Scientist: The target is D-alanine--D-alanine ligase: MRIAVAYSSKKGLQKEYRKHLEEFLFDQEEEPPPSDFFAEGDSECTINAVMEAFRSKGHTVCGVEADDEAPVNLARSRPDMVFNIAEGLFGDFRESYIPMVCERLGLPYSGSGPLTLAVCLNKERTKEILSYHSIPNARFMTVSPNEKINLDGFKFPAIIKPVAEGSSKGIFDDSVVDDARTAKKRIVEKIRKYRQPVIVEEFLDGREFTVAAWGNGTGFEVLPIISISYDELPSNARKIYSYEAKWVWDTPEKPLDIFKCPADLTSKEKKLIEDTVRKTCAVLGVKDLCRVDIRFDSKGVPNVLELNPLPGILPNPDDNSCFPKAARTAGYNYPDMLDNIIRIAAKRWGIGKESENRRTGERAAKKSRKSK

The starting design is a 74-residue minibinder: MSRSDDDSDRTQAELEKAAREVMNELIWARRRGASPETLRRLERRARELIEQMDPDSELAYHFQEYFWDHFPDR

Where do they meet?

Colleague: The binder's helix 1 lies against target Val248 and Trp249, while helix 3 covers target Phe172, Tyr243 and Trp247 and reaches the loop around Pro34 and Asp36. All structures and binding changes here are computational predictions, not observations.

Scientist: Each trial mutates the best binder so far, the reference. What does D6R/Y66W do?

Colleague: Binder Asp6 has no steady target contact, and Tyr66 rests on target Phe172 and Tyr243. The pair ranks about the same, so the reference stays. Arg6 makes no steady contact either. Trp66 gains a hydrogen bond to target Glu244 but leaves Tyr243, which also loses its bonds to the binder's backbone. Gains and losses may cancel.

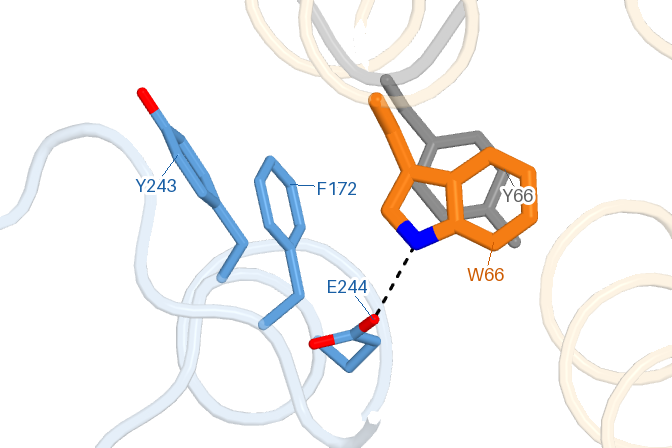
Y66W near target Phe172, Tyr243 and Glu244, with the old side chain gray, the new one orange and target residues blue. In every panel, a dashed line is a polar contact in that particular model; the text goes by what most predictions agree on, which may be fewer bonds.

Scientist: What about H62R/E65D, in helix 3?

Colleague: Binder His62 hydrogen-bonds to target Trp247 and, through its backbone, Tyr243. Glu65 touches target Phe172 and the like-charged Asp36. The ranking is essentially unchanged, and neither mutation is kept. Arg62 retains the backbone bond but approaches target Lys10, while Asp65 forms a salt bridge with target Lys193 yet remains beside Asp36. Repulsion may offset the new bridge.

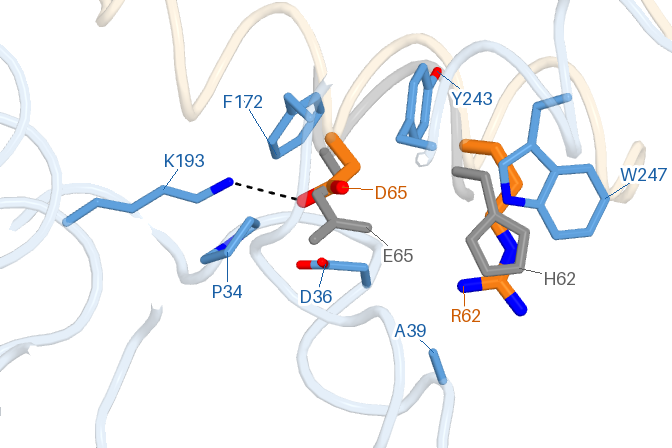
H62R/E65D with target Asp36, Lys193, Tyr243 and Trp247.

Scientist: And E58A/H62F?

Colleague: Binder Glu58, in the loop before helix 3, leans on target Trp247, as does His62. This design ranks worse. Ala58 loses contact, and Phe62 touches target Glu40, Tyr243 and Trp247 without histidine's side-chain hydrogen bond. A looser hold on Trp247 is possible, but neither mutation can be singled out.

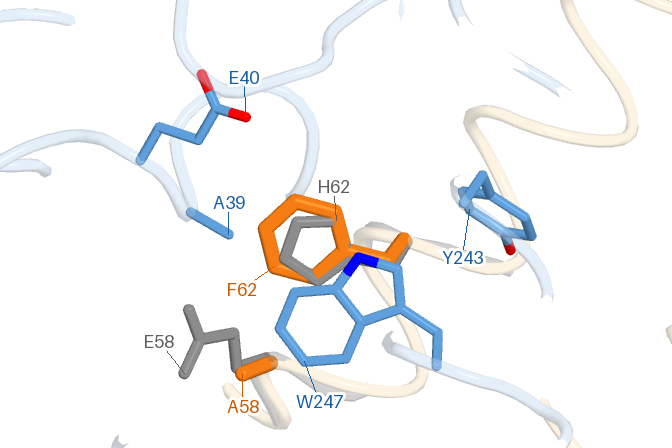
E58A/H62F with target Glu40, Tyr243 and Trp247.

Scientist: How does R20K/F63W fare?

Colleague: Binder Arg20, in helix 1, hydrogen-bonds to target Trp247's backbone and touches Thr251. Phe63, in helix 3, sits against Trp247 and makes a backbone bond to target Tyr243. The mutant is predicted to bind far worse. It cannot be placed reliably on the target, so contacts offer no explanation.

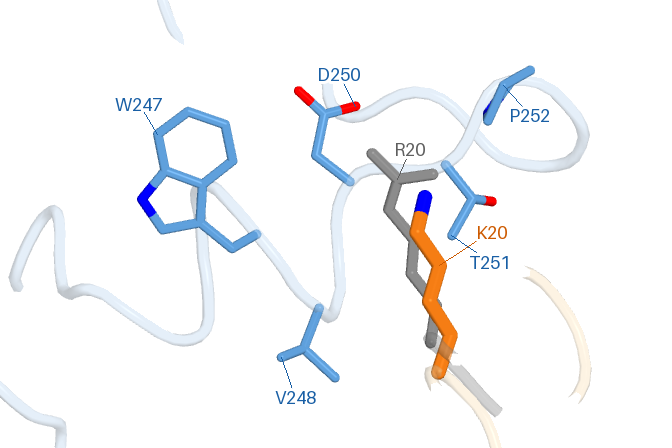
R20K with target Trp247, Asp250 and Thr251.

Scientist: What if the pair is R20K/Y61L?

Colleague: Arg20 again starts on target Trp247 and Thr251, while binder Tyr61 only grazes target Gln14, Ser35 and Asp36. The result ranks worse. Lys20 bonds to the backbone of target Asp250 instead, Leu61 makes a backbone bond to Ser35, and binder Asn24 loses target Val248. Lysine may not reproduce the way arginine's broad tip positions helix 1, though Y61L could contribute.

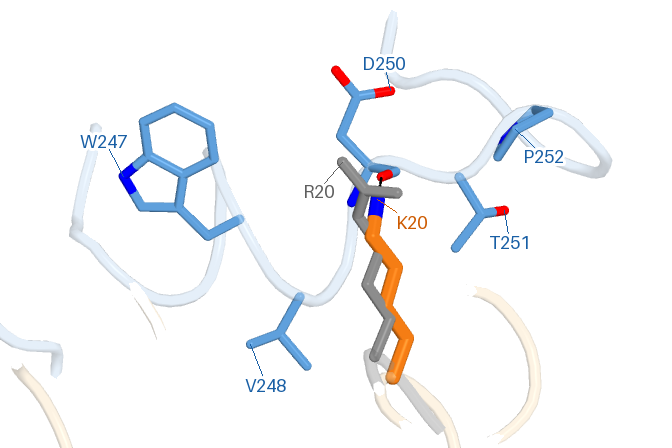
R20K beside the target stretch containing Trp247, Val248 and Asp250.

Scientist: What happens with I27S/H62D?

Colleague: Binder Ile27, in helix 1, contacts target Glu244 and Val248, and His62 holds Tyr243 and Trp247. This ranks far worse, with no trustworthy bound arrangement. From chemistry alone, I would suspect lost hydrophobic cover at 27 and an unwelcome negative charge near the target's acidic residues at 62.

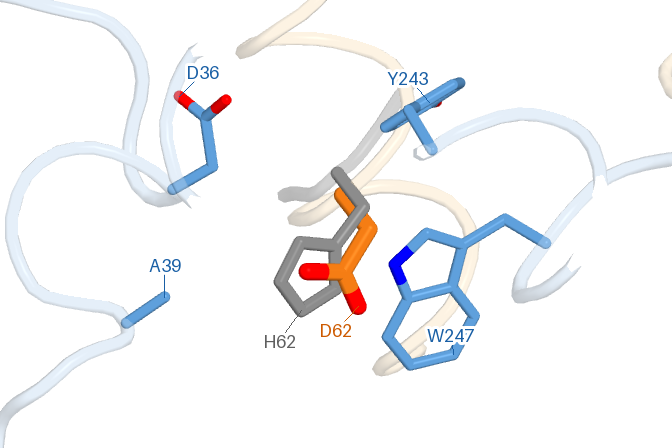
H62D with target Asp36, Tyr243 and Trp247.

Scientist: And N24D/E65K?

Colleague: Binder Asn24 touches target Val248 and hydrogen-bonds to Trp249; Glu65 lies against target Asp36 and Phe172. Predicted binding is worse. Asp24 keeps the hydrogen bond but loses Val248, and Lys65 merely brushes target Tyr194. Lost packing may outweigh any relief from reversing the charge near Asp36.

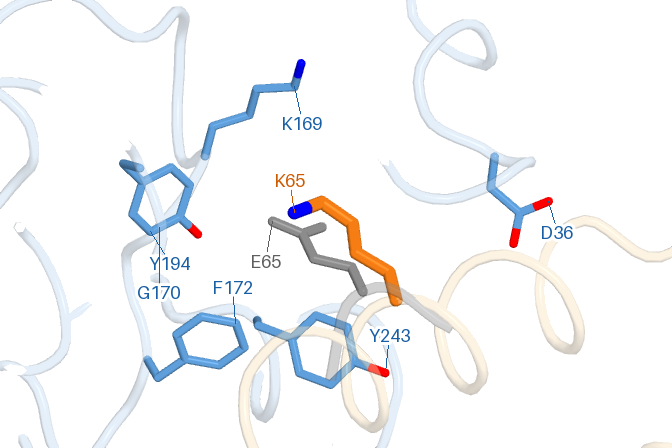
E65K with target Asp36, Phe172 and Tyr194.

Scientist: What comes of K17D/W68Y?

Colleague: Binder Lys17, in helix 1, meets target Glu253, and Trp68, in helix 3, rests on target Pro34 and Lys193. The pair ranks worse, and its placement is too uncertain to read contacts. Aspartate might repel Glu253, and tyrosine offers less surface than tryptophan, but both explanations are conjecture.

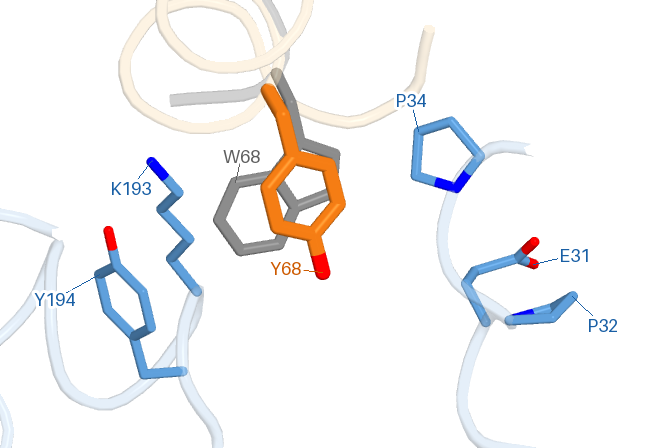
W68Y with target Pro34, Lys193 and Tyr194.

Scientist: How about R31P/F63W?

Colleague: Binder Arg31 forms a salt bridge with target Asp173, and Phe63 lies on target Trp247. This is predicted to bind worse, leaving the starting design as the reference. Pro31 loses the bridge and may distort helix 1. Trp63 bonds to Trp247's backbone rather than packing against it, and binder Met23 comes off target Val248. Either mutation could be responsible.

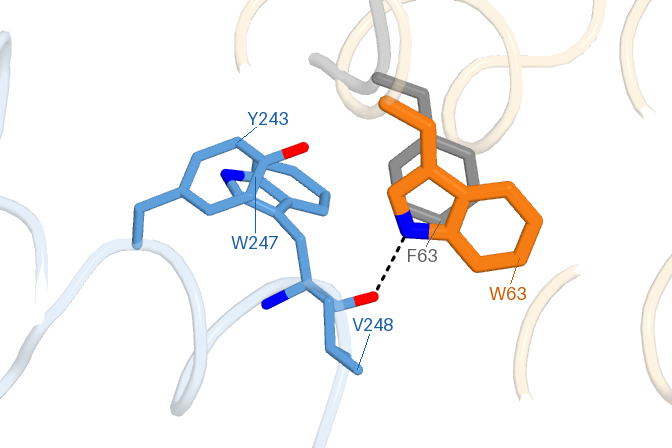
F63W with target Tyr243, Trp247 and Val248.

Scientist: What does Y61G/Q64R do?

Colleague: Both helix 3 residues are peripheral: Tyr61 skims target Gln14, Ser35 and Asp36, and Gln64 skims Ser35. The design ranks better and becomes the reference. Arg64 lies against target Pro34 and forms a salt bridge with Asp36. Binder Glu65 leaves Asp36 and, like Trp68, reaches target Phe37; Trp68 also bonds to target Glu31's backbone. Better charge pairing probably helps, perhaps with glycine making room. Binder Glu58 loses target Trp247, so that contact appears dispensable here.

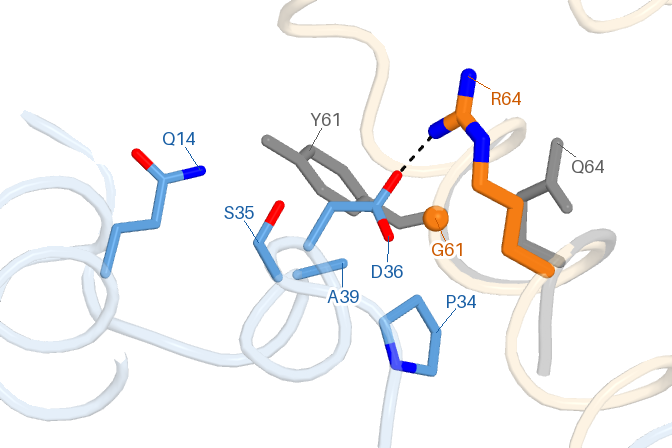
Y61G/Q64R with target Pro34, Ser35 and Asp36.

Scientist: And H62P/E65F on that reference?

Colleague: Binder His62 now touches target Glu40 and Trp247 and keeps its backbone bond to Tyr243, while Glu65 touches target Phe37. The pair is predicted to bind better and is carried forward. Pro62 nestles against Phe37, Tyr243 and Trp247 with the backbone bond intact. Phe65 sits among target Pro34, Phe37, Phe38, Phe172 and Tyr194, though binder Trp68 loses Phe37. That aromatic pocket likely suits a ring better than a charge, and proline is often tolerated near a helix's start. Their separate contributions are unknown.

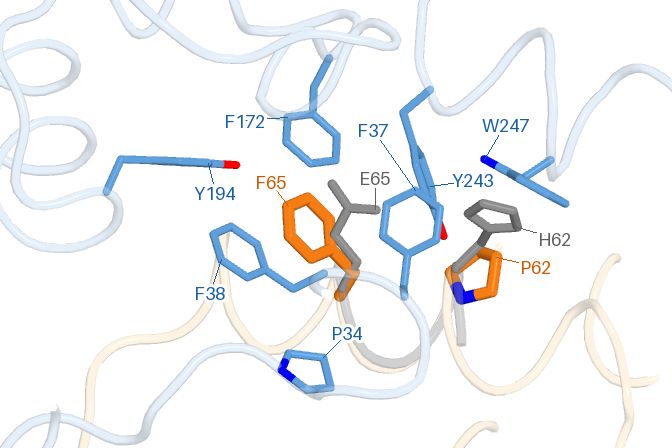
H62P/E65F with target Phe37, Phe172, Tyr194, Tyr243 and Trp247.

Scientist: What about R30Y/Y66W?

Colleague: Binder Arg30, in helix 1, has a salt bridge to target Asp174 but sits near the like-charged Arg186. Tyr66 still rests on target Phe172 and Tyr243. This ranks better, giving a new reference. Tyr30 only grazes target Asp174 and Glu189, shedding both bridge and repulsion. Trp66 hydrogen-bonds to target Glu244 while keeping Phe172 and Tyr243. In the neutral D6R/Y66W trial it lost Tyr243, which may explain the difference, although R30Y could also supply the gain.

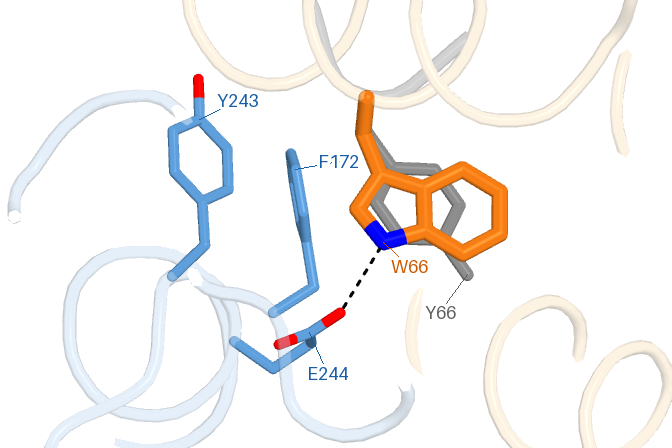
Y66W with target Phe172, Tyr243 and Glu244.

Scientist: How does M23A/P72G compare?

Colleague: Binder Met23, in helix 1, contacts target Val248, and Pro72, in the tail, lightly touches target Arg192 and Lys193. The mutant ranks far worse. Ala23 still meets Val248, and Gly72 brushes target Glu31 and Lys193, so the contacts do not explain the drop.

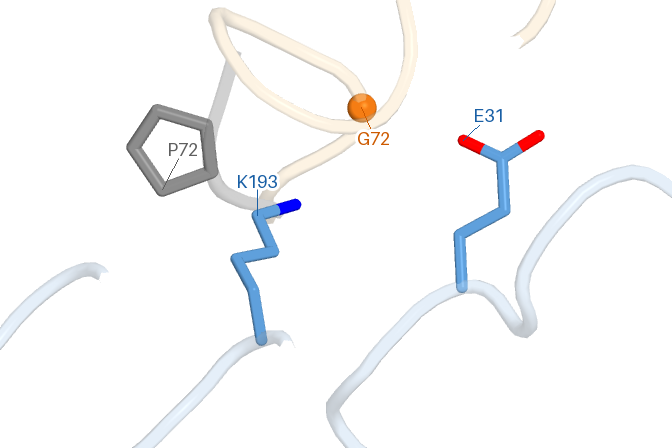
P72G with target Glu31 and Lys193, the old binder laid onto the new pose.

Scientist: And M23A/M53L?

Colleague: Met23 starts on target Val248, while binder Met53, in a loop, has no lasting target contact. Predicted binding is again far worse. Ala23 keeps Val248, Leu53 stays off the interface, and binder Asp73 even gains a salt bridge to target Arg192. The shared M23A is the natural suspect, perhaps because methionine's bulk supports the interface or the binder's fold, but it never appears alone.

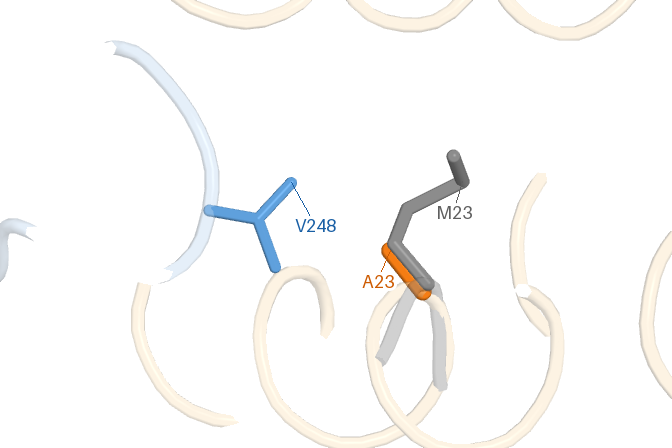
M23A with target Val248.

Scientist: Which design is best overall?

Colleague: The one carrying R30Y/Y61G/H62P/Q64R/E65F/Y66W, which ranks far better than the start and has a confidently predicted interface: MSRSDDDSDRTQAELEKAAREVMNELIWAYRRGASPETLRRLERRARELIEQMDPDSELAGPFRFWFWDHFPDR

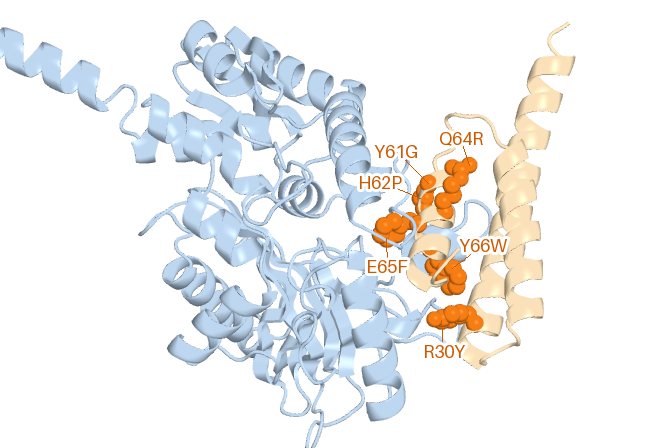
The final complex, with the target pale blue, the binder pale orange and side chains that differ from the start as orange spheres.

Scientist: So what does this target want from a binder?

Colleague: The predictions favor a ring-rich helix 3: Pro62 and Phe63 against target Trp247, Phe65 among target Phe37, Phe172 and Tyr194, Trp66 reaching target Tyr243 and Glu244, and Trp68 along target Pro32 to Pro34. Complementary charges border this patch, pairing binder Arg64, Asp69 and Arg31 with target Asp36, Lys190 and Asp173, respectively. On helix 1, they favor Arg20 and the hydrophobic Met23 and Ile27 around target Val248, with Asn24's hydrogen bond and Trp28's ring at target Trp249.

Because mutations come in pairs, the cautions are tentative. The predictions disfavor designs that shrink binder positions 23, 27 or 68, put lysine at 20 or 65, enlarge 63 to tryptophan, place proline at 31, or introduce aspartate at 17, 24 or 62.